Designing a small binder for Protein yippee-like

Our target is Protein yippee-like.

Target sequence: MCVAQVLTAHLLPPWQALGSLCSPWAAPRVGPLPPAPAMVRISKPKTFQAYLDDCHRRYSCAHCRAHLANHDDLISKSFQGSQGRAYLFNSVVNVGCGPAEERVLLTGLHAVADIHCENCKTTLGWKYEQAFESSQKYKEGKYIIELNHMIKDNGWD

Starting binder sequence: GSGGSSMSEEEIIEFLRRFFGEEKFERILRKAKKKKKGGKKFTFIFDFDWEEMEKKFKKMSREKKEELLEFLKKHDNPVLNNMYKRLAKIFFQ

The two are predicted to dock like this:
Amino acid sequence: MCVAQVLTAHLLPPWQALGSLCSPWAAPRVGPLPPAPAMVRISKPKTFQAYLDDCHRRYSCAHCRAHLANHDDLISKSFQGSQGRAYLFNSVVNVGCGPAEERVLLTGLHAVADIHCENCKTTLGWKYEQAFESSQKYKEGKYIIELNHMIKDNGWD
Amino acid sequence: GSGGSSMSEEEIIEFLRRFFGEEKFERILRKAKKKKKGGKKFTFIFDFDWEEMEKKFKKMSREKKEELLEFLKKHDNPVLNNMYKRLAKIFFQ
């Protein structure tokens, strides 16, 4: 997700995309029940940029628990990477990309970018930037994450 | 599950050479070298869809299948060992 900021709202210059500590809500309300009044809005402390809190089944980084992908974005479980089984996803979050490079894969020449967890920098897999064989075009724009770098941590029961 | 060990670049290259055959592999290399820009190095990576792999294996000549299986059998690498097990099951049925 080289440009993913979708799940974390960037509502404010003034109001603290700081990741400041999470204050308790002003639970004893002298006034009415509206959103937090003129006091500082309580921003959730962030360990990573995007959260998939409501997704039914979630994949997270095995090393730092940053959220990576919604199971609903899974395209295929039948891929193999250099370190083991890998899953192909339509989209991911909290993932940074390195530069795209042309590489020779089993399925022919591709341009791919290594991807890493943005939170802990662990290498996760790669993003297909371009496939030069027509039969492989379905992978363009999609992400491979190797299974050893993921855990299933929500909604799987 | 697969282990965490990766294939060396040499293992990947040798596998691809046997899998594509010498002529096709050299053609792929020539294409890759022509697209090299600014001194960037091409690398090899081992990725595939198992369904596509098995389909291609079934279409190989018997001689090529045997050569690939012998290569897989003599390498002590978890990815290659798993591939051997799956392809040998197809071959020896």
């Amino acid at each position: 997700m080289c440009v993913a900021q979708v799940l974390t709202a960037h509502l404010l210059p003034p109001w603290q995309a700081l990741g400041s500590l999470c204050s308790p809500w002003a639970a004893p309300r002298v006034g009415p029940l509206p959103p937090a009044p003129a006091m500082v809005r309580i921003s959730k402390p962030k360990t990573f940029q995007a959260y998939l809190d409501d997704c039914h089944r979630r994949y997270s980084c095995a090393h730092c628990r940053a959220h990576l992908a919604n199971h609903d974005d899974l395209i295929s479980k039948s891929f193999q990477g250099s370190q083991g089984r890998a899953y192909l996803f339509n989209s991911v979050v909290n993932v940074g990309c390195g530069p795209a490079e042309e590489r020779v894969l089993l399925t022919g020449l591709h341009a791919v970018a290594d991807i890493h967890c943005e939170n802990c920098k662990t290498t996760l897999g790669w993003k297909y930037e371009q496939a030069f064989e027509s039969s492989q075009k379905y992978k363009e724009g999609k992400y491979i994450i190797e299974l050893n770098h993921m855990i299933k941590d929500n909604g799987w029961d | 599950g697969s282990g965490g060990s990766s294939m060396s670049e040499e293992e990947i290259i040798e596998f691809l050479r046997r899998f594509f055959g010498e002529e096709k592999f050299e053609r792929i290399l020539r294409k890759a070298k022509k697209k090299k820009k600014g001194g960037k190095k091409f690398t090899f990576i081992f990725d595939f869809d198992w369904e596509e792999m098995e389909k291609k294996f079934k279409k190989m000549s018997r001689e090529k299948k045997e050569e690939l299986l012998e290569f897989l059998k003599k390498h002590d690498n978890p990815v290659l060992n798993n591939m051997y097990k799956r392809l040998a099951k197809i071959f020896f049925q």

The structures and binding effects we discuss are all computed predictions, and none is an experimental measurement.

We begin with Phe19Ile + Asp47Tyr. In the binder's first helix, Phe19 rests on the target's Leu106, while the loop residue Asp47 touches the target's Leu105 and Trp126 and hydrogen-bonds to Tyr128. The candidate is computed to be neutral, so the starting binder remains our working design, the one to beat. Ile19 still reaches Leu106, which suggests another hydrophobic side chain can serve. Tyr47 gives up the hydrogen bond but adds contact with Gly81.

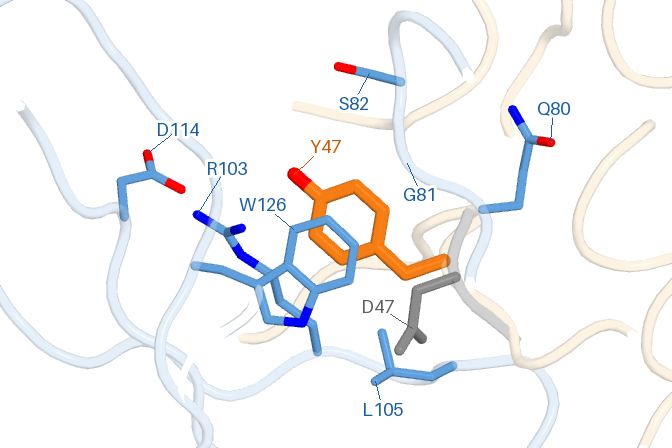
Asp47Tyr near the target's Gly81, Leu105 and Trp126, with the old side chain gray, the new one orange and target residues blue. The close-ups each come from a single predicted structure, whose polar contacts are dashed; the text goes by what most predictions agree on, which may be fewer bonds.

Next comes Ser5Thr + Thr43Arg. Ser5 only grazes the target, whereas Thr43, on the binder's strand, hydrogen-bonds to the target's Arg103 and pairs backbones with Val104. Again the computed effect is neutral. Arg43 keeps the pairing and forms a salt bridge with the target's Asp114, but sits near the positive Arg103, so attraction and repulsion may cancel.

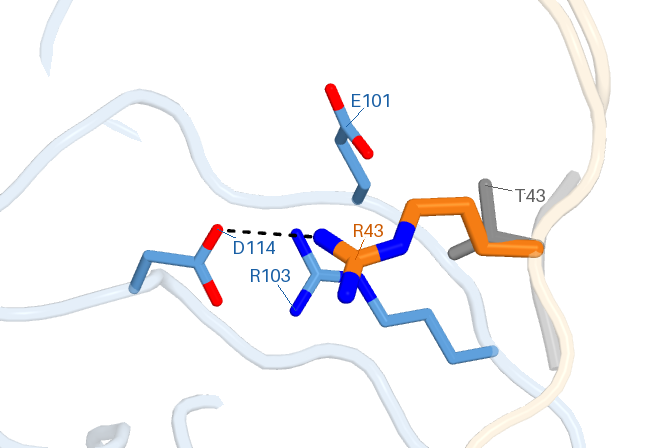
Thr43Arg with the target's Arg103 and Asp114.

Now take Gly4Pro + Phe48Tyr + Glu51Gln. Gly4 has no steady contact, Glu51 brushes the target's Ser78, and Phe48 lies against Gln80 and Leu106, pairing backbones with Gln80. The prediction is essentially unchanged, and we keep the working design. Pro4 meets the target's Gln83, and Tyr48 preserves the old ring's contacts, so an added hydroxyl seems tolerated there.

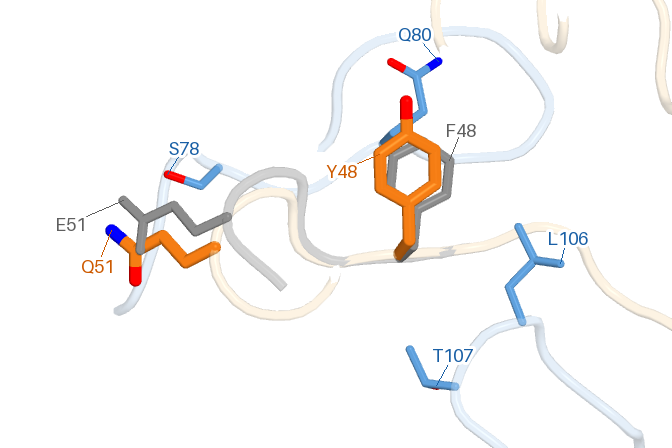
Phe48Tyr and Glu51Gln with the target's Ser78, Gln80 and Leu106.

Consider Leu16Phe + Ile45Glu. From the first helix, Leu16 touches the target's Leu106; from the strand, Ile45 touches Arg103, Leu105 and Trp126. This pair is computed to be strongly favorable and becomes the working design. Phe16 spans the target's Val104, Leu105 and Leu106, plausibly covering that hydrophobic stretch more fully. Glu45 loses Trp126 but places a negative charge by Arg103. Either replacement could be responsible.

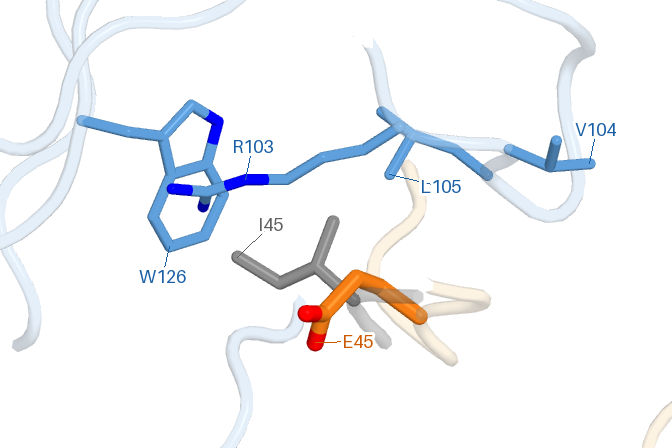
Ile45Glu with the target's Arg103, Leu105 and Trp126.

In Phe20Tyr + Glu51Asp + Val79Asn, three helical positions change. Phe20 contacts the target's Val104, Leu106 and Gly108, Glu51 contacts Ser78, and Val79 contacts Gln80 and Ser82. The result is computed to be strongly unfavorable, and we discard it. Tyr20 hydrogen-bonds to the target backbone from Leu106 to Gly108 but leaves Val104, while Asp51 and Asn79 hardly reach the target. The new bonds apparently cannot repay the lost packing.

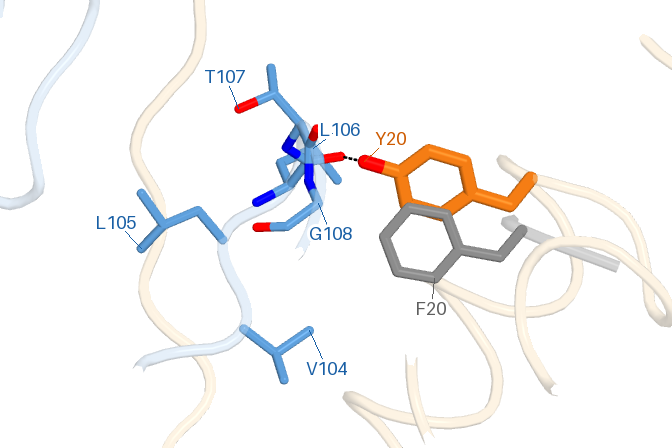
Phe20Tyr with the target's Val104, Leu106, Thr107 and Gly108.

We turn to Lys35Tyr + Phe46Tyr. Lys35, in the second helix, forms a salt bridge with the target's Glu102 and touches Phe132; the loop residue Phe46 touches Leu106. The change is computed to be unfavorable. Tyr35 retains only its packing against Glu102, so losing the charge pair is a plausible cost. Tyr46 still meets Leu106, but its hydroxyl could also contribute.

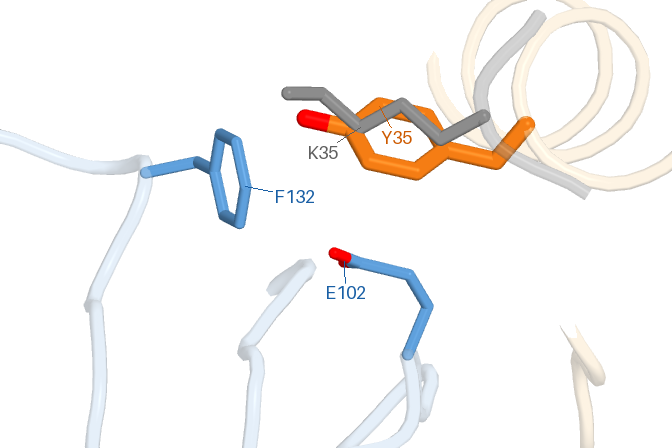
Lys35Tyr with the target's Glu102 and Phe132.

The next candidate is Phe20Met + Phe42Leu. Phe20 lies on the target's Val104, Leu106 and Gly108, and the strand residue Phe42 has no lasting target contact. Computed to be favorable, this becomes the working design. Met20 touches only Leu106 and Leu42 stays clear of the target, so their own contacts do not explain the gain. The binder's Arg27 and Lys31 now form salt bridges with the target's Glu133, perhaps because the smaller side chains let the second helix settle differently.

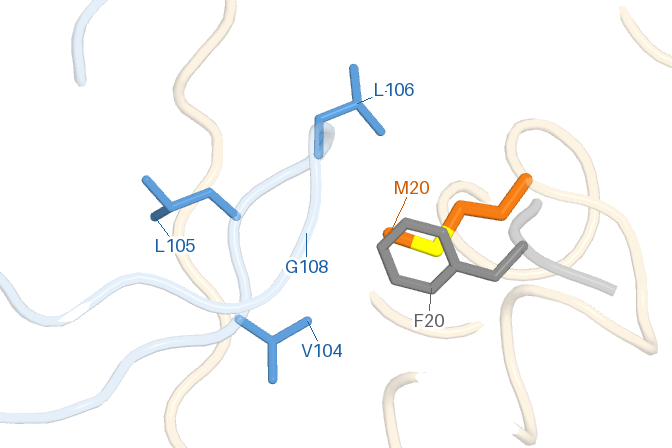
Phe20Met with the target's Val104, Leu106 and Gly108.

What about Phe46Tyr + Phe48Leu? In this loop, Phe46 now just skims the target around Gly81, while Phe48 sits against Gln80 and Leu106. The combination is computed to be highly unfavorable. Leu48 keeps the same partners and Tyr46 remains marginal, so contacts tell us little. Since tyrosine was tolerated at 48, that position may need a ring, but Tyr46 has now appeared in two setbacks.

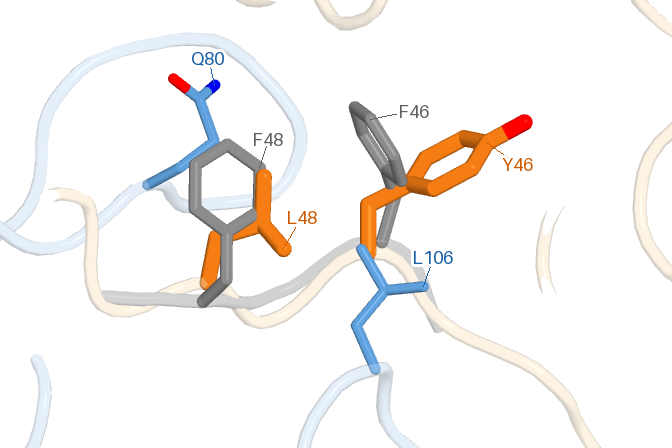
Phe48Leu and Phe46Tyr with the target's Gln80 and Leu106.

Then we try Glu45Val + Asp47Asn. Glu45 lies against the target's Arg103 and Leu105, and Asp47 touches Leu105 and Trp126 and bonds to Tyr128. We get a computed tie, and the working design stays. The binder shifts, with Val45 retaining the old contacts and Asn47 touching Gly81 and Trp126. Neither negative charge looks essential, which hints that Phe16 mattered more in the earlier gain.

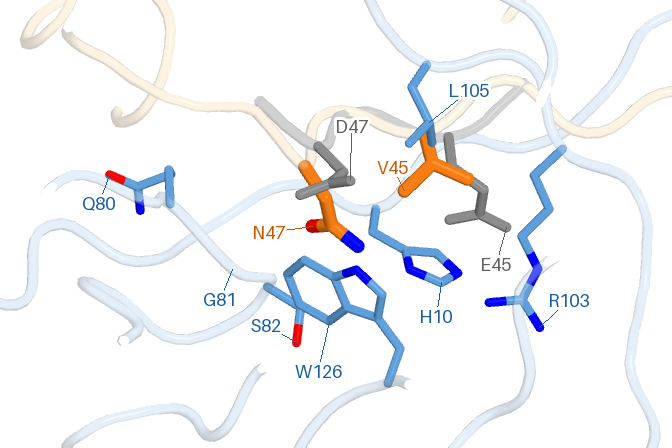
Asp47Asn and Glu45Val near the target's Arg103, Leu105 and Trp126, with the old binder laid onto the new pose.

Here is Phe44Tyr + Asp49Lys. Phe44 rests on the target's Val104 from the strand, and the loop residue Asp49 hydrogen-bonds to Ser78 and touches Phe79. This candidate is computed to be strongly unfavorable. The binder adopts a different pose, with Tyr44 at the target's Gln80 and Lys49 near Arg103 and Asp114. Disturbing two anchors together probably undermines the original arrangement.

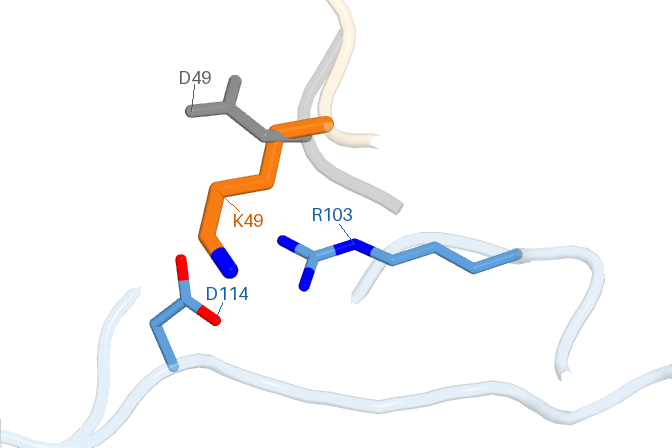
Asp49Lys with the target's Arg103 and Asp114, the old binder laid onto the new pose.

Phe44Leu + Glu52Asp shortens two side chains. Phe44 contacts the target's Val104, and Glu52, in the third helix, hydrogen-bonds to Gln136 and Tyr138. The computed effect is unfavorable by a wide margin. Asp52 scarcely reaches either partner, probably because it is one carbon shorter. Leu44 still touches Val104, though it may fill the space less well.

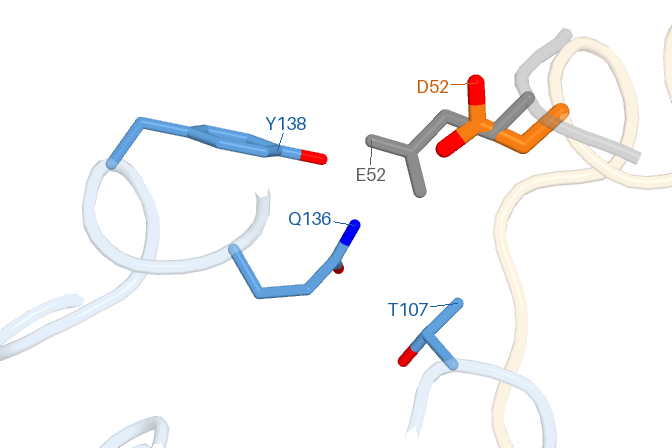
Glu52Asp with the target's Gln136 and Tyr138.

We move to Phe19Asn + Asp47Asn. Phe19 covers the target's Leu106, and Asp47 meets Leu105, Trp126 and Tyr128. These replacements are computed to be unfavorable. The pose shifts, Asn19 all but leaves Leu106, and Asn47 retains only Trp126. Because Asn47 and Ile19 each appeared in neutral candidates, the likelier problem is a small polar residue at 19 facing a hydrophobic partner.

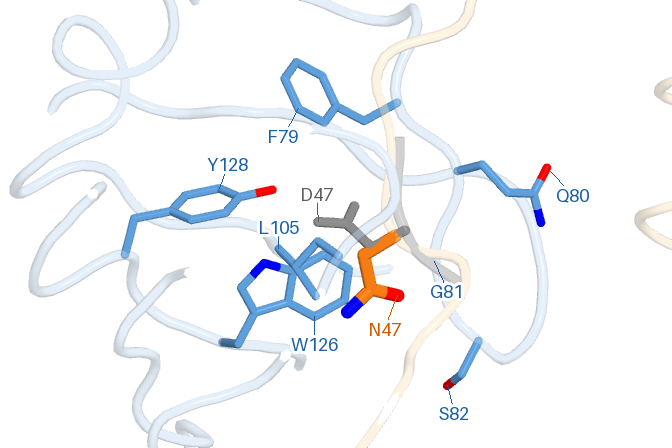
Asp47Asn with the target's Leu105, Trp126 and Tyr128.

Now for Thr43Tyr + Glu45Trp + Glu52Met. Thr43 and Glu45 both touch the target's Arg103 and pair backbones with Val104, while Glu52 bonds to Gln136 and Tyr138. This set, too, is computed to be unfavorable. The backbone pairing survives and Trp45 keeps its position's contacts, but Tyr43 loses Arg103 and Met52 has no steady partner. The missing hydrogen bonds at 52 may be part of the cost.

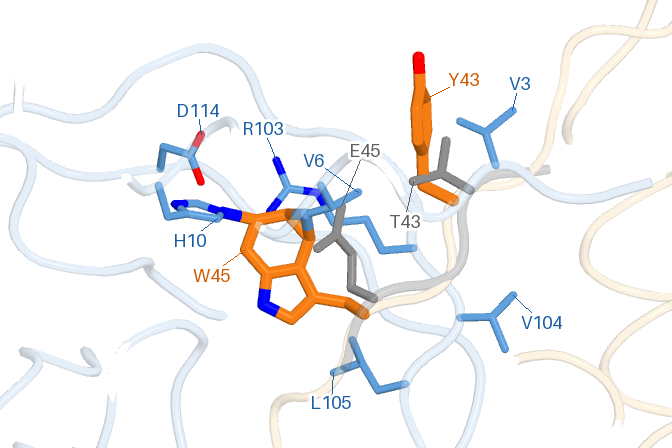
Glu45Trp and Thr43Tyr by the target's Arg103, Val104 and Leu105, with the old binder laid onto the new pose.

Another candidate is Phe44Arg + Val79Phe. The binder's Phe44 touches the target's Val104, and its Val79 touches Gln80. The outcome is computed to be severely unfavorable. No reliable pose emerges, so we cannot read new contacts. A charge beside hydrophobic Val104 could be disruptive, as could extra bulk at 79.

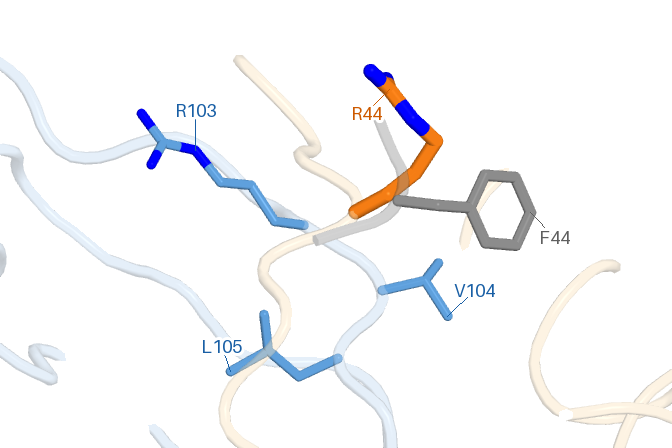
Phe44Arg by the target's Arg103, Val104 and Leu105, with the variant laid onto the earlier design's pose.

With Trp50Met + Glu52Phe we look at the third helix. Trp50 lies against the target's Ser78 and Gln80 and hydrogen-bonds to both, using its backbone for Ser78; Glu52 bonds to Gln136 and Tyr138. The pair is computed to be unfavorable. Met50 holds Ser78 but loses Gln80, and Phe52 touches Thr107 instead of its position's former partners. Both remove polar groups that this surface seems to use.

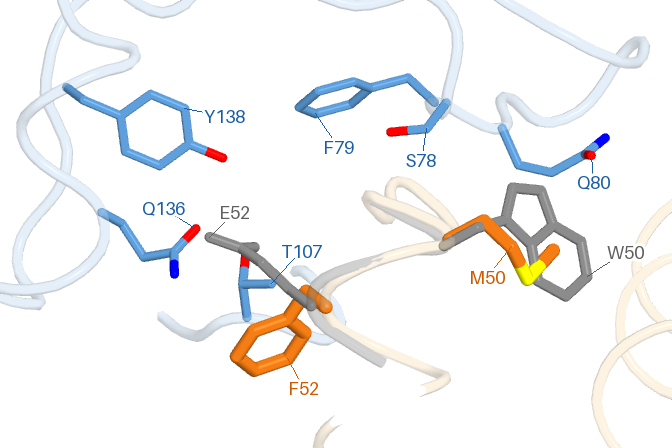
Trp50Met and Glu52Phe with the target's Ser78, Gln80, Thr107, Gln136 and Tyr138.

Next we have Gly3Met + Trp50Phe. Gly3 only brushes the target's Gln83, while Trp50 engages Ser78 and Gln80. Here the computed result is unfavorable as well. Met3 finds no steady partner. Phe50 lies against the target's Ser78, Phe79 and Gln80 but cannot offer Gln80 a side-chain hydrogen bond, which suggests that a ring alone is insufficient.

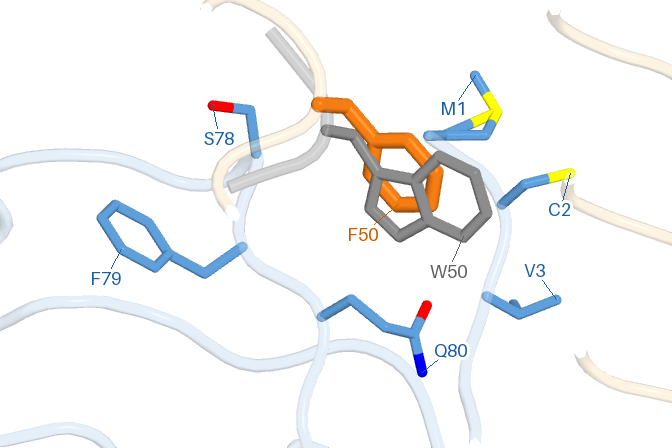
Trp50Phe with the target's Ser78, Phe79 and Gln80, the old binder laid onto the new pose.

Take Lys35Arg + Asp47Asn + Trp50Tyr. Lys35 touches the target's Glu102 and Phe132, Asp47 meets Leu105, Trp126 and Tyr128, and Trp50 engages Ser78 and Gln80. The trio is computed to be favorable, and we adopt it as the working design. Arg35 forms a salt bridge with Glu102, Asn47 keeps Leu105 and Trp126, and Tyr50 preserves the Gln80 hydrogen bond. The pose shifts, and the binder's Glu9 and Ile12 gain contacts along the target's Leu7 to Ala9. All this may help, but we cannot credit one replacement.

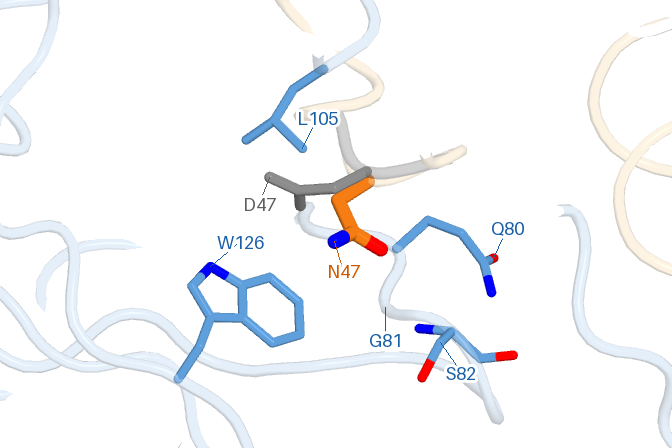
Asp47Asn with the target's Leu105 and Trp126, the old binder laid onto the new pose.

We come to Lys24Arg + Ala32Val, both in the second helix. Lys24 grazes the target's Thr107, and Ala32 rests on Leu109. The candidate is computed to be unfavorable, and we set it aside. Arg24 gains a bond to the Thr107 backbone and a salt bridge with Glu133, and Val32 keeps Leu109. However, the pose shifts and the binder's first helix loses contacts with the target's Thr8 and Ala9, which may outweigh those gains.

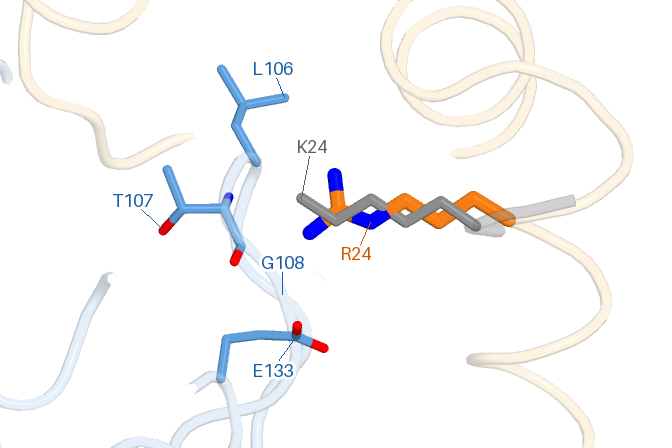
Lys24Arg with the target's Thr107 and Glu133.

The best design overall therefore carries Leu16Phe + Phe20Met + Lys35Arg + Phe42Leu + Ile45Glu + Asp47Asn + Trp50Tyr. It is computed to be far more favorable than the start, with a confidently predicted interface.

Final binder sequence: GSGGSSMSEEEIIEFFRRFMGEEKFERILRKAKKRKKGGKKLTFEFNFDYEEMEKKFKKMSREKKEELLEFLKKHDNPVLNNMYKRLAKIFFQ

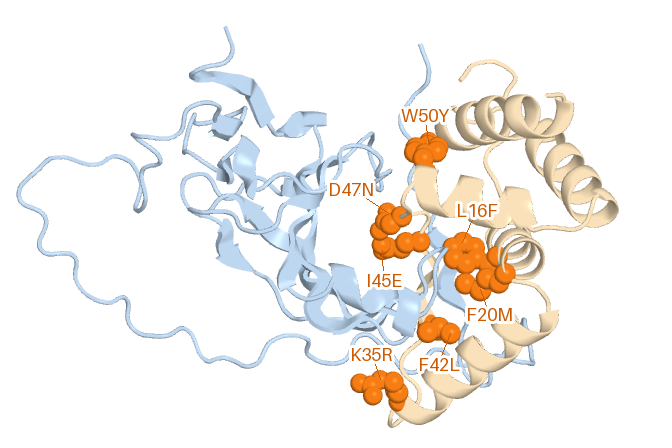
The final complex, with the target pale blue, the binder pale orange and side chains that differ from the start as orange spheres.

So what does this target want? The predictions favor hydrophobic cover for its Val104 to Leu106 stretch: phenylalanine at binder position 16, phenylalanine or isoleucine at 19, and methionine at 20. They favor a binder strand, residues 42 to 45, that pairs backbones with the target's Val104 and, in the final model, Ala9 and Leu11. Keep Phe44 there, since every candidate replacing it fared far worse, though always alongside another change.

Around the target's Ser78 and Gln80, the predictions favor an aromatic residue at binder position 48, aspartate at 49, and a ring that can hydrogen-bond, tyrosine or tryptophan, at 50. Glutamate at 52 has the reach for the target's Gln136 and Tyr138, while positive side chains at binder positions 27, 31 and 35 complement the target's Glu133 and Glu102. Binder positions 45 and 47 appear more forgiving.

The predictions argue against a small polar residue at 19, tyrosine at 20 or 46, a shorter or nonpolar side chain at 52, and asparagine or phenylalanine in place of the binder's Val79. Because the replacements came in groups, each of these is an inference. And a new hydrogen bond or salt bridge is not expected to help if it costs the packing around it.